The target was a sigma factor from Paenibacillus, or possibly a single domain of one. Sigma factors direct bacterial RNA polymerase to promoters.

Here is the target sequence: MITTNVSSFNPDTLNHIFNFILRGVNEEDREDVKQDSIVQILTAIHKGNIKKDISTFSHTVIKRSVVDYYT

And here is the starting binder, a nanobody: EVQLAESGGGLVEPGGSLRLSCAASGRTDSIHLTGWGRQAPGKQRELVATIFSDGSIYYVDSVKGRFTISRDNAKNTVYLQMNSLKPEDTAVYYCNALGLSSNGDLYNSWGQGTQVTVSS

The predicted pose of the binder on its target:
């Protein structure tokens, strides 16, 4: 896993994380979960709030979005 | 999936202004954000200003109060108004769009770039 800075953001990393986490989510719900997560992750990248790596932060945000969507 | 065409670069004196334009075509209805990045010689490209599909706007600190991003949805065009330009703003400015492709994957598109030079 390669940490990317704000200026070199690579969406393939997020695509892999989404594919992994969302396998258990109904296809009809996946796009809504993605939209919530994308805004949070991109906002954090733009503000420079990600200290360690984008992949770990993204896993956390996406998992949280799945939980929030169903509660 | 989205094609980006930017224009409006040039040479200006310190304190001057420029307005950059980025016209988007193709699958523009799936774009989550559009924005501008810049790359100075010998440096990494940095994002400068971003506008999200919900209208939220973000700027890096170095340009806050001087640059304004705006969007004309009827023309699928995003603008960057750059005021109070400084020599350190000298860079190639690139338009950027991030959206979902037809198969649901995130994709990132960059334009060809337009040179902005701030020099006396």
């Amino acid at each position: 896993m390669i940490t990317t800075n704000v200026s070199s953001f690579n969406p393939d990393t997020l695509n892999h994380i989404f594919n992994f986490i969302l396998r258990g989510v109904n296809e009809e719900d996946r796009e809504d979960v993605k939209q919530d997560s994308i805004v949070q992750i991109l906002t954090a990248i733009h503000k420079g709030n990600i200290k360690k790596d984008i992949s770990t932060f993204s896993h956390t945000v996406i998992k949280r979005s799945v939980v929030d969507y169903y509660t | 999936e989205v094609q980006l065409a930017e224009s409006g670069g040039g040479l200006v004196e310190p304190g001057g202004s420029l307005r950059l334009s980025c016209a988007a075509s193709g699958r523009t209805d799936s774009i989550h954000l559009t924005g501008w990045g810049r790359q100075a010689p010998g440096k990494q490209r940095e994002l400068v200003a971003t506008i999200f599909s919900d209208g939220s706007i973000y700027y890096v600190d170095s340009v806050k109060g001087r640059f304004t991003i705006s969007r004309d949805n009827a023309k699928n065009t995003v603008y960057l108004q750059m005021n109070s330009l400084k020599p350190e703003d000298t860079a190639v400015y690139y338009c950027n769009a991030l959206g979902l492709s037809s198969n649901g994957d995130l994709y990132n598109s960059w334009g060809q770039g337009t040179q902005v030079t701030v020099s006396s």

The site on the target was almost entirely helical. It offered hydrophobic residues such as Val6, Pro11, Leu14, Ile38, Val39 and Leu42, with Phe9 on a loop, alongside polar and charged ones such as Asn15, Glu31, Lys34, Thr43 and His46.

Every structure and every change in binding we will discuss was predicted by computer, and none was measured at the bench. Residues are numbered sequentially along each chain, without an antibody numbering scheme. At the outset, the nanobody could not be placed on the target with confidence.

## Mutant 1: L33M

We begin in the binder's CDR1 loop with L33M, which was predicted to be neutral. Methionine was a more flexible hydrophobic side chain than leucine, but neither version had a reliable pose, and the starting design stayed.

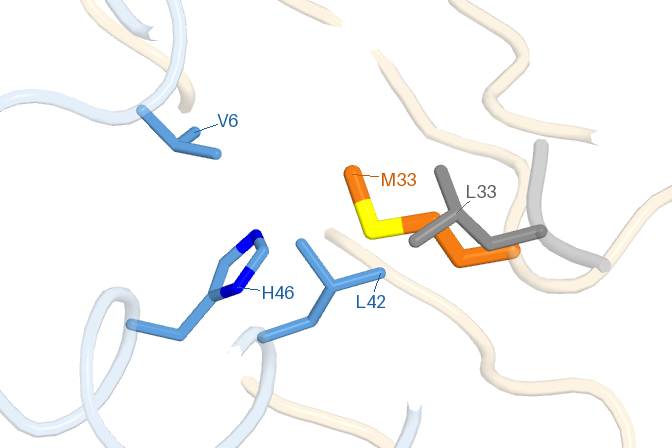
L33M near the target's Val6, Leu42 and His46, with the old side chain in gray, the new one in orange and target residues in blue. These views use one predicted model apiece and draw its polar contacts as dashes; the text goes by what most predictions agree on, which may be fewer bonds.

## Mutant 2: L106M

The same exchange in CDR3, L106M, was expected to hurt. The binder's placement remained uncertain, so no contacts could explain why, and leucine was retained.

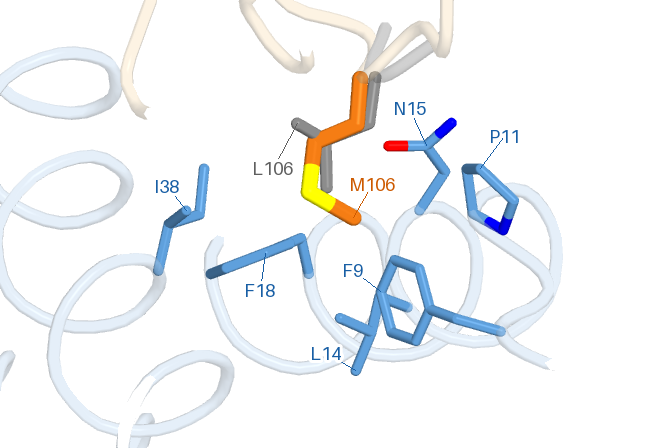
L106M among target residues including Leu14, Asn15 and Ile38.

## Mutant 3: H32Y and L106V

H32Y in CDR1 and L106V in CDR3 were together predicted to be neutral. One side chain grew and the other shrank, but no dependable pose emerged. Their separate effects were unknown, and the pair was dropped.

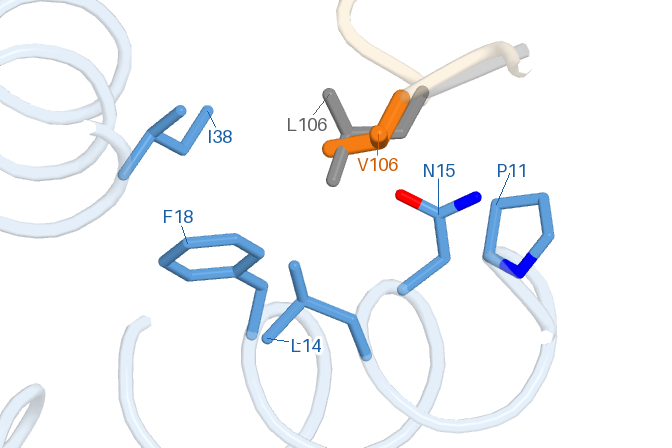
L106V beside the target's Leu14, Phe18 and Ile38.

## Mutant 4: D105N

For D105N in CDR3, the predicted effect was negligible. Removing a negative charge while keeping the shape left the docking unresolved, so aspartate stayed.

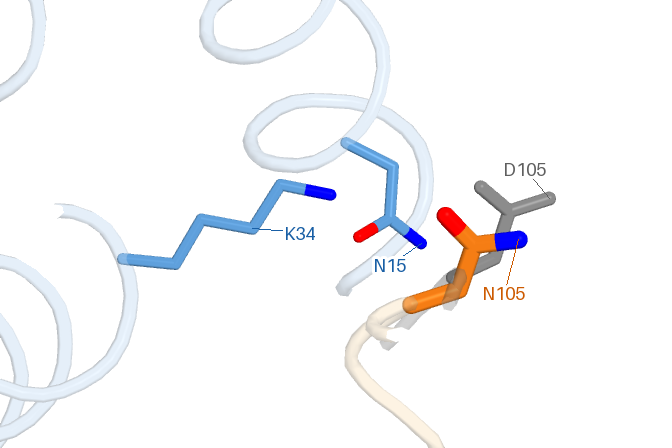
D105N with the target's Asn15 and Lys34.

## Mutant 5: H32M and L98Q

Pairing H32M in CDR1 with L98Q in CDR3 was expected neither to help nor to hurt. The first position became more hydrophobic and the second more polar, without settling the pose. Neither mutation was kept.

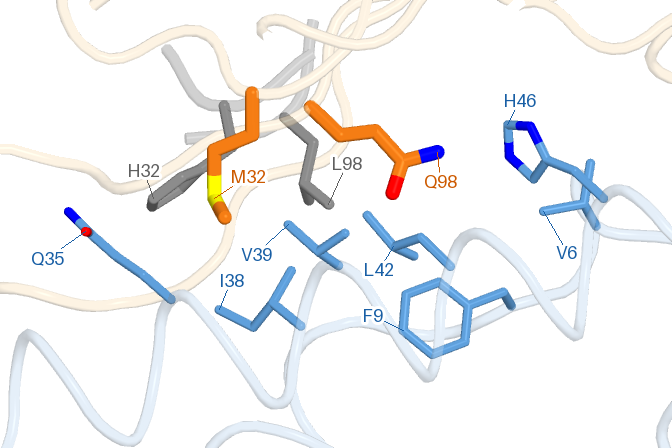
H32M and L98Q with target residues including Phe9, Gln35, Ile38 and Leu42.

## Mutant 6: L98P

L98P was predicted to be neutral. Proline restricts a loop's backbone, but here it produced no trustworthy interface, and the starting sequence remained the best design so far.

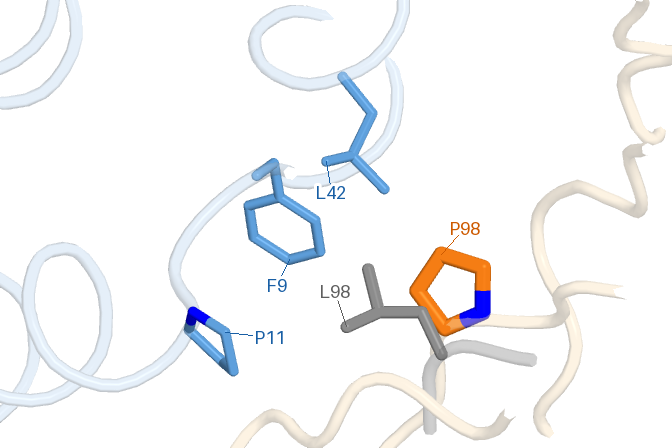
L98P near the target's Phe9, Pro11 and Leu42.

## Mutant 7: F52V

Now to CDR2, where F52V was predicted to be beneficial. The binder acquired a credible pose, with Val52 resting against the target's Leu42 and His46. Phenylalanine may have been too bulky to let the loop approach this helix, whereas valine offered hydrophobic contact in less space. This became the best design so far.

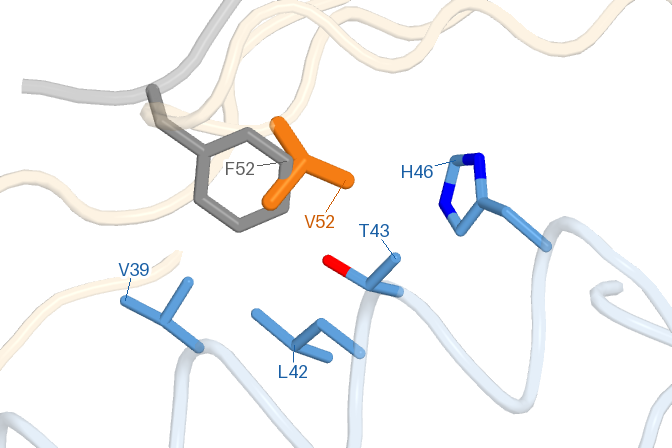
F52V with the target's Val39, Leu42, Thr43 and His46.

## Mutant 8: N108F

With Val52 in place, N108F in CDR3 had a negative predicted effect. Asn108 had only grazed the target's Val6 and Pro11, and with phenylalanine the whole pose became uncertain again. Perhaps this interface could not accommodate the ring. Asparagine stayed.

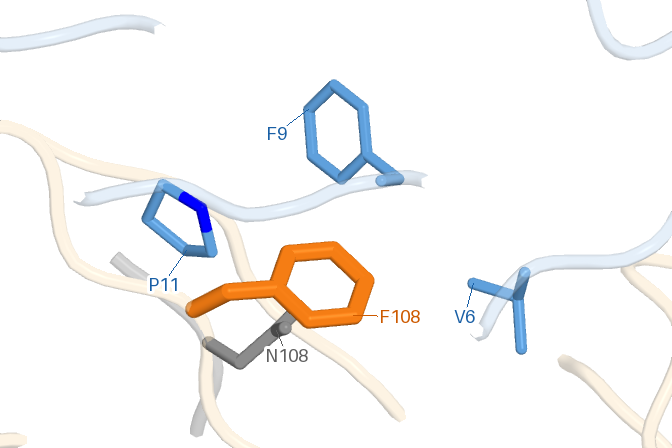
N108F near the target's Val6, Phe9 and Pro11.

## Mutant 9: H32Y and S56T

Combining H32Y in CDR1 with S56T in CDR2 had a strongly positive predicted effect. His32 had lain against the target's Gln35 and Ile38, and the larger tyrosine kept both while reaching Val39. Ser56 had just brushed the target's Thr43, whereas threonine, with its extra methyl group, nestled against Thr43, His46 and Lys47. The binder's Leu33 lost its contact with the target's His46.

Both new side chains seemed to fill space along the same helix, but we cannot divide the credit between them. Both joined Val52 in the best design so far.

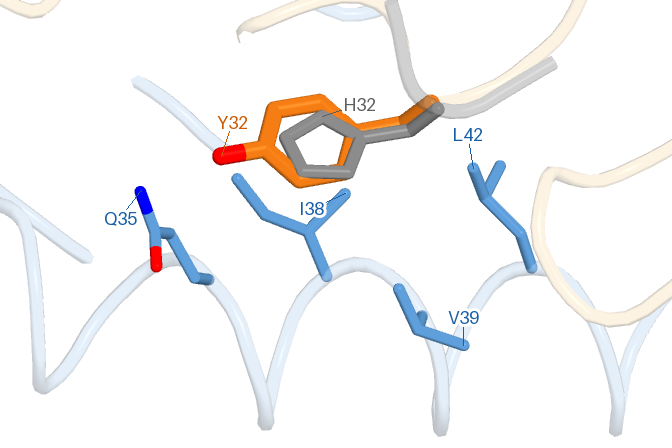
H32Y with the target's Gln35, Ile38, Val39 and Leu42.

## Mutant 10: R27W

R27W in CDR1 was predicted to be neutral. Arg27 had formed a salt bridge with the target's Glu31, while tryptophan found no consistent partner. That suggested the bridge contributed little, as is common when water competes for charged groups. The mutation was not carried forward.

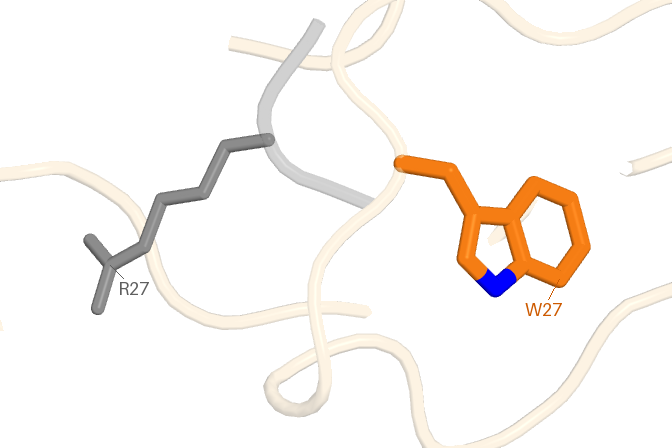
R27W, with the old binder laid onto the new pose and no target residue near enough to draw.

## Mutant 11: D54F and G104D

D54F in CDR2 together with G104D in CDR3 was expected to hurt badly. Asp54 had touched the target's Val39 and Thr43 and hydrogen-bonded to the latter, and phenylalanine held none of these contacts. Asp104 preserved glycine's backbone hydrogen bond to the target's Lys34 but brought a negative charge close to Glu31 on that helix.

The binder's Leu33 did regain the target's His46. Still, the lost hydrogen bond, the charge repulsion or both could have caused the decline, and the pair was discarded.

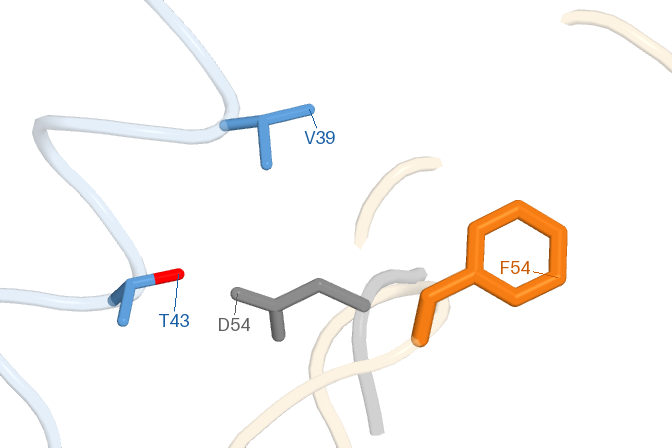
D54F beside the target's Val39 and Thr43.

## Mutant 12: L100P and L106Y

Two CDR3 mutations, L100P and L106Y, were jointly predicted to be highly deleterious. Leu100 had leaned on the target's Glu31. Leu106 had sat against the target's Pro11, Leu14 and Ile38, with a backbone hydrogen bond to Asn15. The mutant could no longer be placed reliably and was dropped. Proline might have distorted the loop, or tyrosine might have crowded the site.

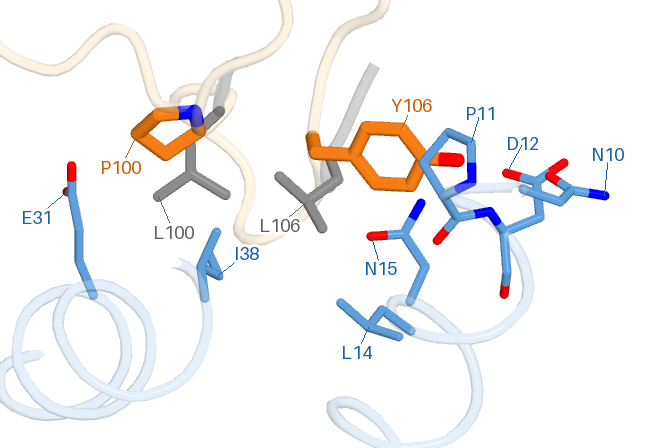
L100P and L106Y laid onto the earlier design's pose, with target residues including Pro11, Leu14, Asn15, Glu31 and Ile38.

## Mutant 13: Y58W

Back in CDR2, Y58W was expected to help. Tyrosine and tryptophan both contacted the target's Val6 and His46, so no new partner explained the gain. The broader indole ring may simply have covered them better. Trp58 entered the best design so far.

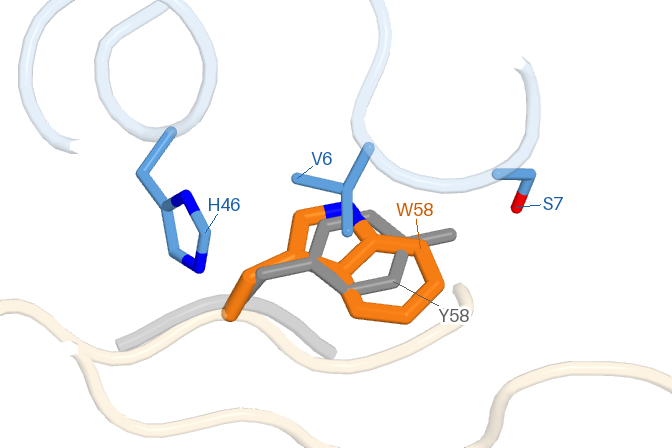
Y58W with the target's Val6, Ser7 and His46.

## Mutant 14: V52Y

The predicted effect of V52Y was strongly negative. Valine had fitted against the target's Leu42 and His46, and with tyrosine, confidence in the pose disappeared. Recall that the original phenylalanine had also lacked a reliable pose. Both results pointed to a space too tight for an aromatic ring, and valine stayed.

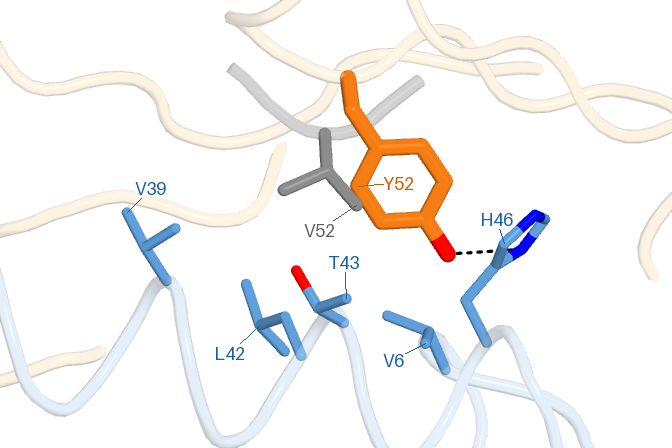
V52Y among target residues including Leu42, Thr43 and His46.

## Mutant 15: T56Q and W58K

T56Q and W58K, both in CDR2, were together predicted to be severely deleterious. Gln56 kept the target's His46 and Lys47 but let go of Thr43, while Lys58 kept the target's His46 but lost Val6. The binder's Leu33 moved from the target's Leu42 to Val6, and its framework residue Leu47 lost contact with that valine.

Long, flexible polar side chains probably made poor substitutes for a compact threonine and a flat ring, though neither mutation was tested alone. Both were rejected.

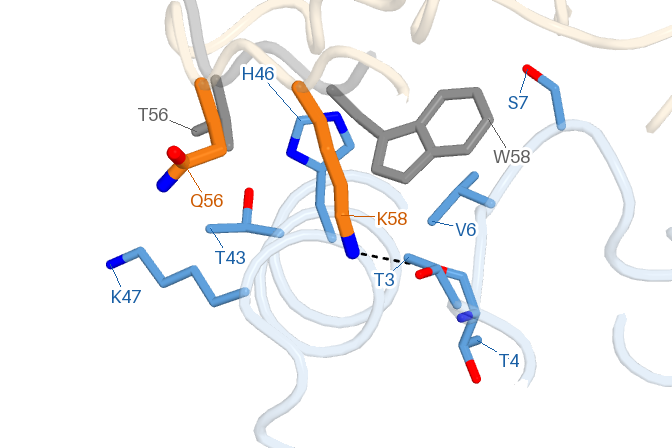
T56Q and W58K with target residues including Val6, Thr43, His46 and Lys47.

## Mutant 16: L106Y

On its own, L106Y was expected to hurt considerably. Leucine had contacted the target's Leu14 and Ile38. On the target side, tyrosine kept Ile38 and the backbone hydrogen bond to Asn15, exchanged Leu14 for Phe18 and Lys34, and hydrogen-bonded to the Lys34 backbone. Among other changes, the binder's Tyr32 gained a hydrogen bond to the target's Gln35 but lost Val39.

Notice that added contacts did not mean better predicted binding. The lost hydrophobic packing may have mattered more, and leucine was retained.

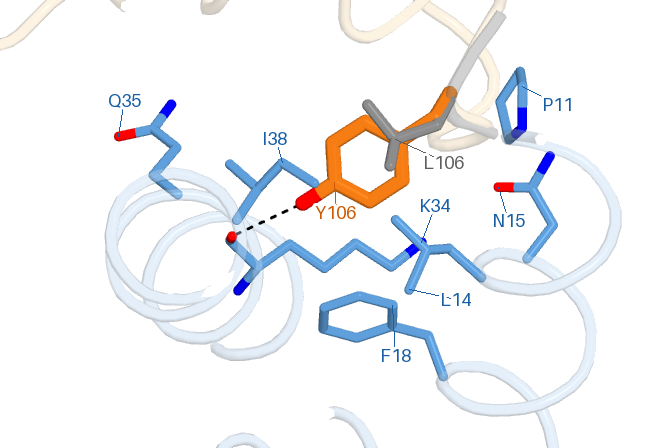
L106Y with target residues including Leu14, Asn15, Phe18, Lys34 and Ile38.

## Mutant 17: L98V and L106V

Shortening two CDR3 leucines, through L98V and L106V, had a negative predicted effect. Val98 kept the target's Leu42 but lost Pro11. Val106 held its earlier partners and added others, including the target's Phe9, Pro11 and Phe18.

The pose also shifted. The binder's Thr50 and Leu100 gained packing against the target's His46 and Lys34, respectively, but its Thr56 came away from the target's His46, and its Trp58 from Val6. CDR3 may have settled closer at the expense of those CDR2 contacts. The pair was not kept.

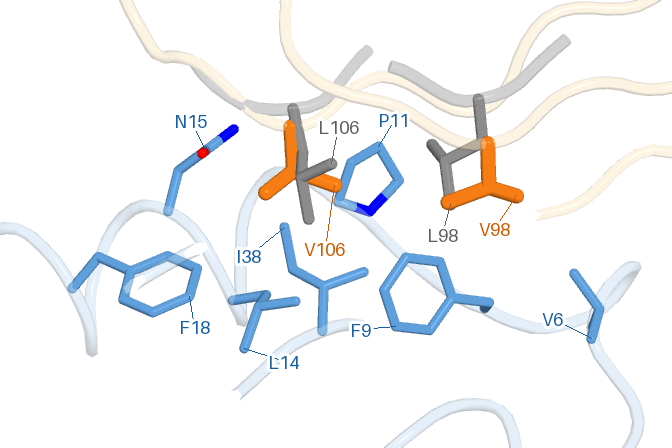
L98V and L106V with target residues including Phe9, Pro11, Leu14 and Phe18.

## Mutant 18: L98I

L98I was predicted to be deleterious. Isoleucine retained the target's Leu42 but traded Pro11 for Val6 and Phe9. The binder's Leu100 and Leu106 gained contacts, while its Trp58 lost the target's Val6 and its Asp105 lost the target's Asn15. Merely moving the side chain's branch point appeared to disturb the neighboring packing, so leucine stayed.

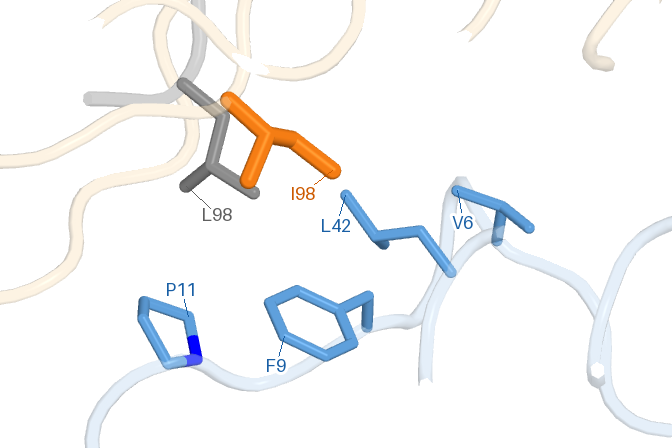
L98I with the target's Val6, Phe9, Pro11 and Leu42.

## Mutant 19: N108F

N108F, now in a binder carrying Tyr32, Val52, Thr56 and Trp58, was predicted to be neutral. Asparagine had scarcely reached the target's Pro11, whereas phenylalanine lay against both Phe9 and Pro11. The binder's Leu98 also picked up the target's Phe9. The more developed interface may have tolerated a ring that had earlier unsettled the pose, but with no clear gain, the mutation was left out.

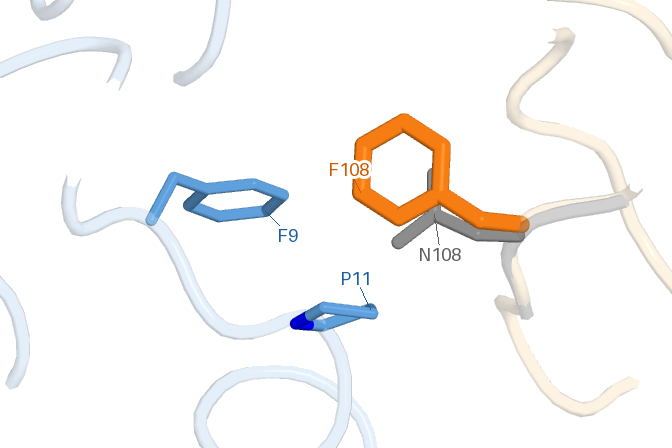
N108F beside the target's Phe9 and Pro11.

## What the predictions favored

The best design overall was mutant 13, carrying H32Y, F52V, S56T and Y58W. Its predicted binding was far better than that of the starting nanobody, although confidence in the interface was only moderate.

Here is its sequence: EVQLAESGGGLVEPGGSLRLSCAASGRTDSIYLTGWGRQAPGKQRELVATIVSDGTIWYVDSVKGRFTISRDNAKNTVYLQMNSLKPEDTAVYYCNALGLSSNGDLYNSWGQGTQVTVSS

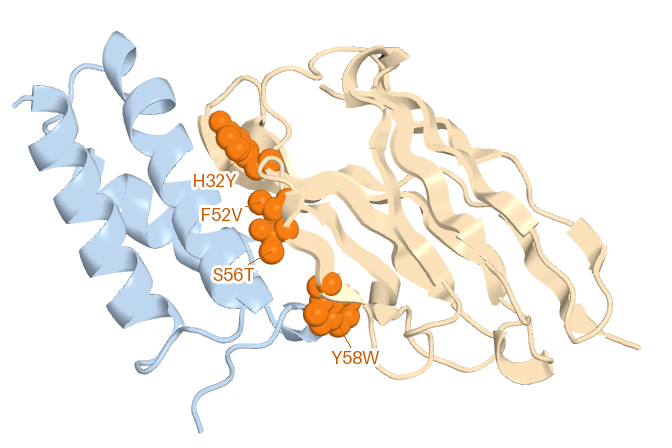
The whole final complex, with the target in pale blue, the binder in pale orange and the side chains changed by H32Y, F52V, S56T and Y58W as orange spheres.

So what did this target want from a binder? The predictions favored a close fit along its helix from Glu31 to Lys47. In CDR2, that meant a small hydrophobic Val52 against the target's Leu42 and His46, and a broad aromatic Trp58 across its Val6 and His46. The binder's aromatic Tyr32 and compact Thr56 were favored as a pair, the first covering the target's Gln35, Ile38 and Val39, and the second its Thr43, His46 and Lys47.

In CDR3, the predictions favored keeping the leucines: Leu98 against the target's Pro11 and Leu42, and Leu106 against its Leu14 and Ile38. On the weaker evidence of paired mutations, they also favored keeping the binder's Leu100, its Asp54 as a hydrogen-bond partner for the target's Thr43, and its uncharged Gly104.

The changes to avoid were an aromatic ring at binder position 52, tyrosine or methionine at 106, and beta-branched side chains at 98. Long polar residues at 56 and 58, phenylalanine at 54, proline at 100 and a negative charge near the target's Glu31 were also suspect, though each was tested only alongside another mutation. Overall, the predictions favored side chains that fitted their own space while leaving the main contacts of the other loops in place.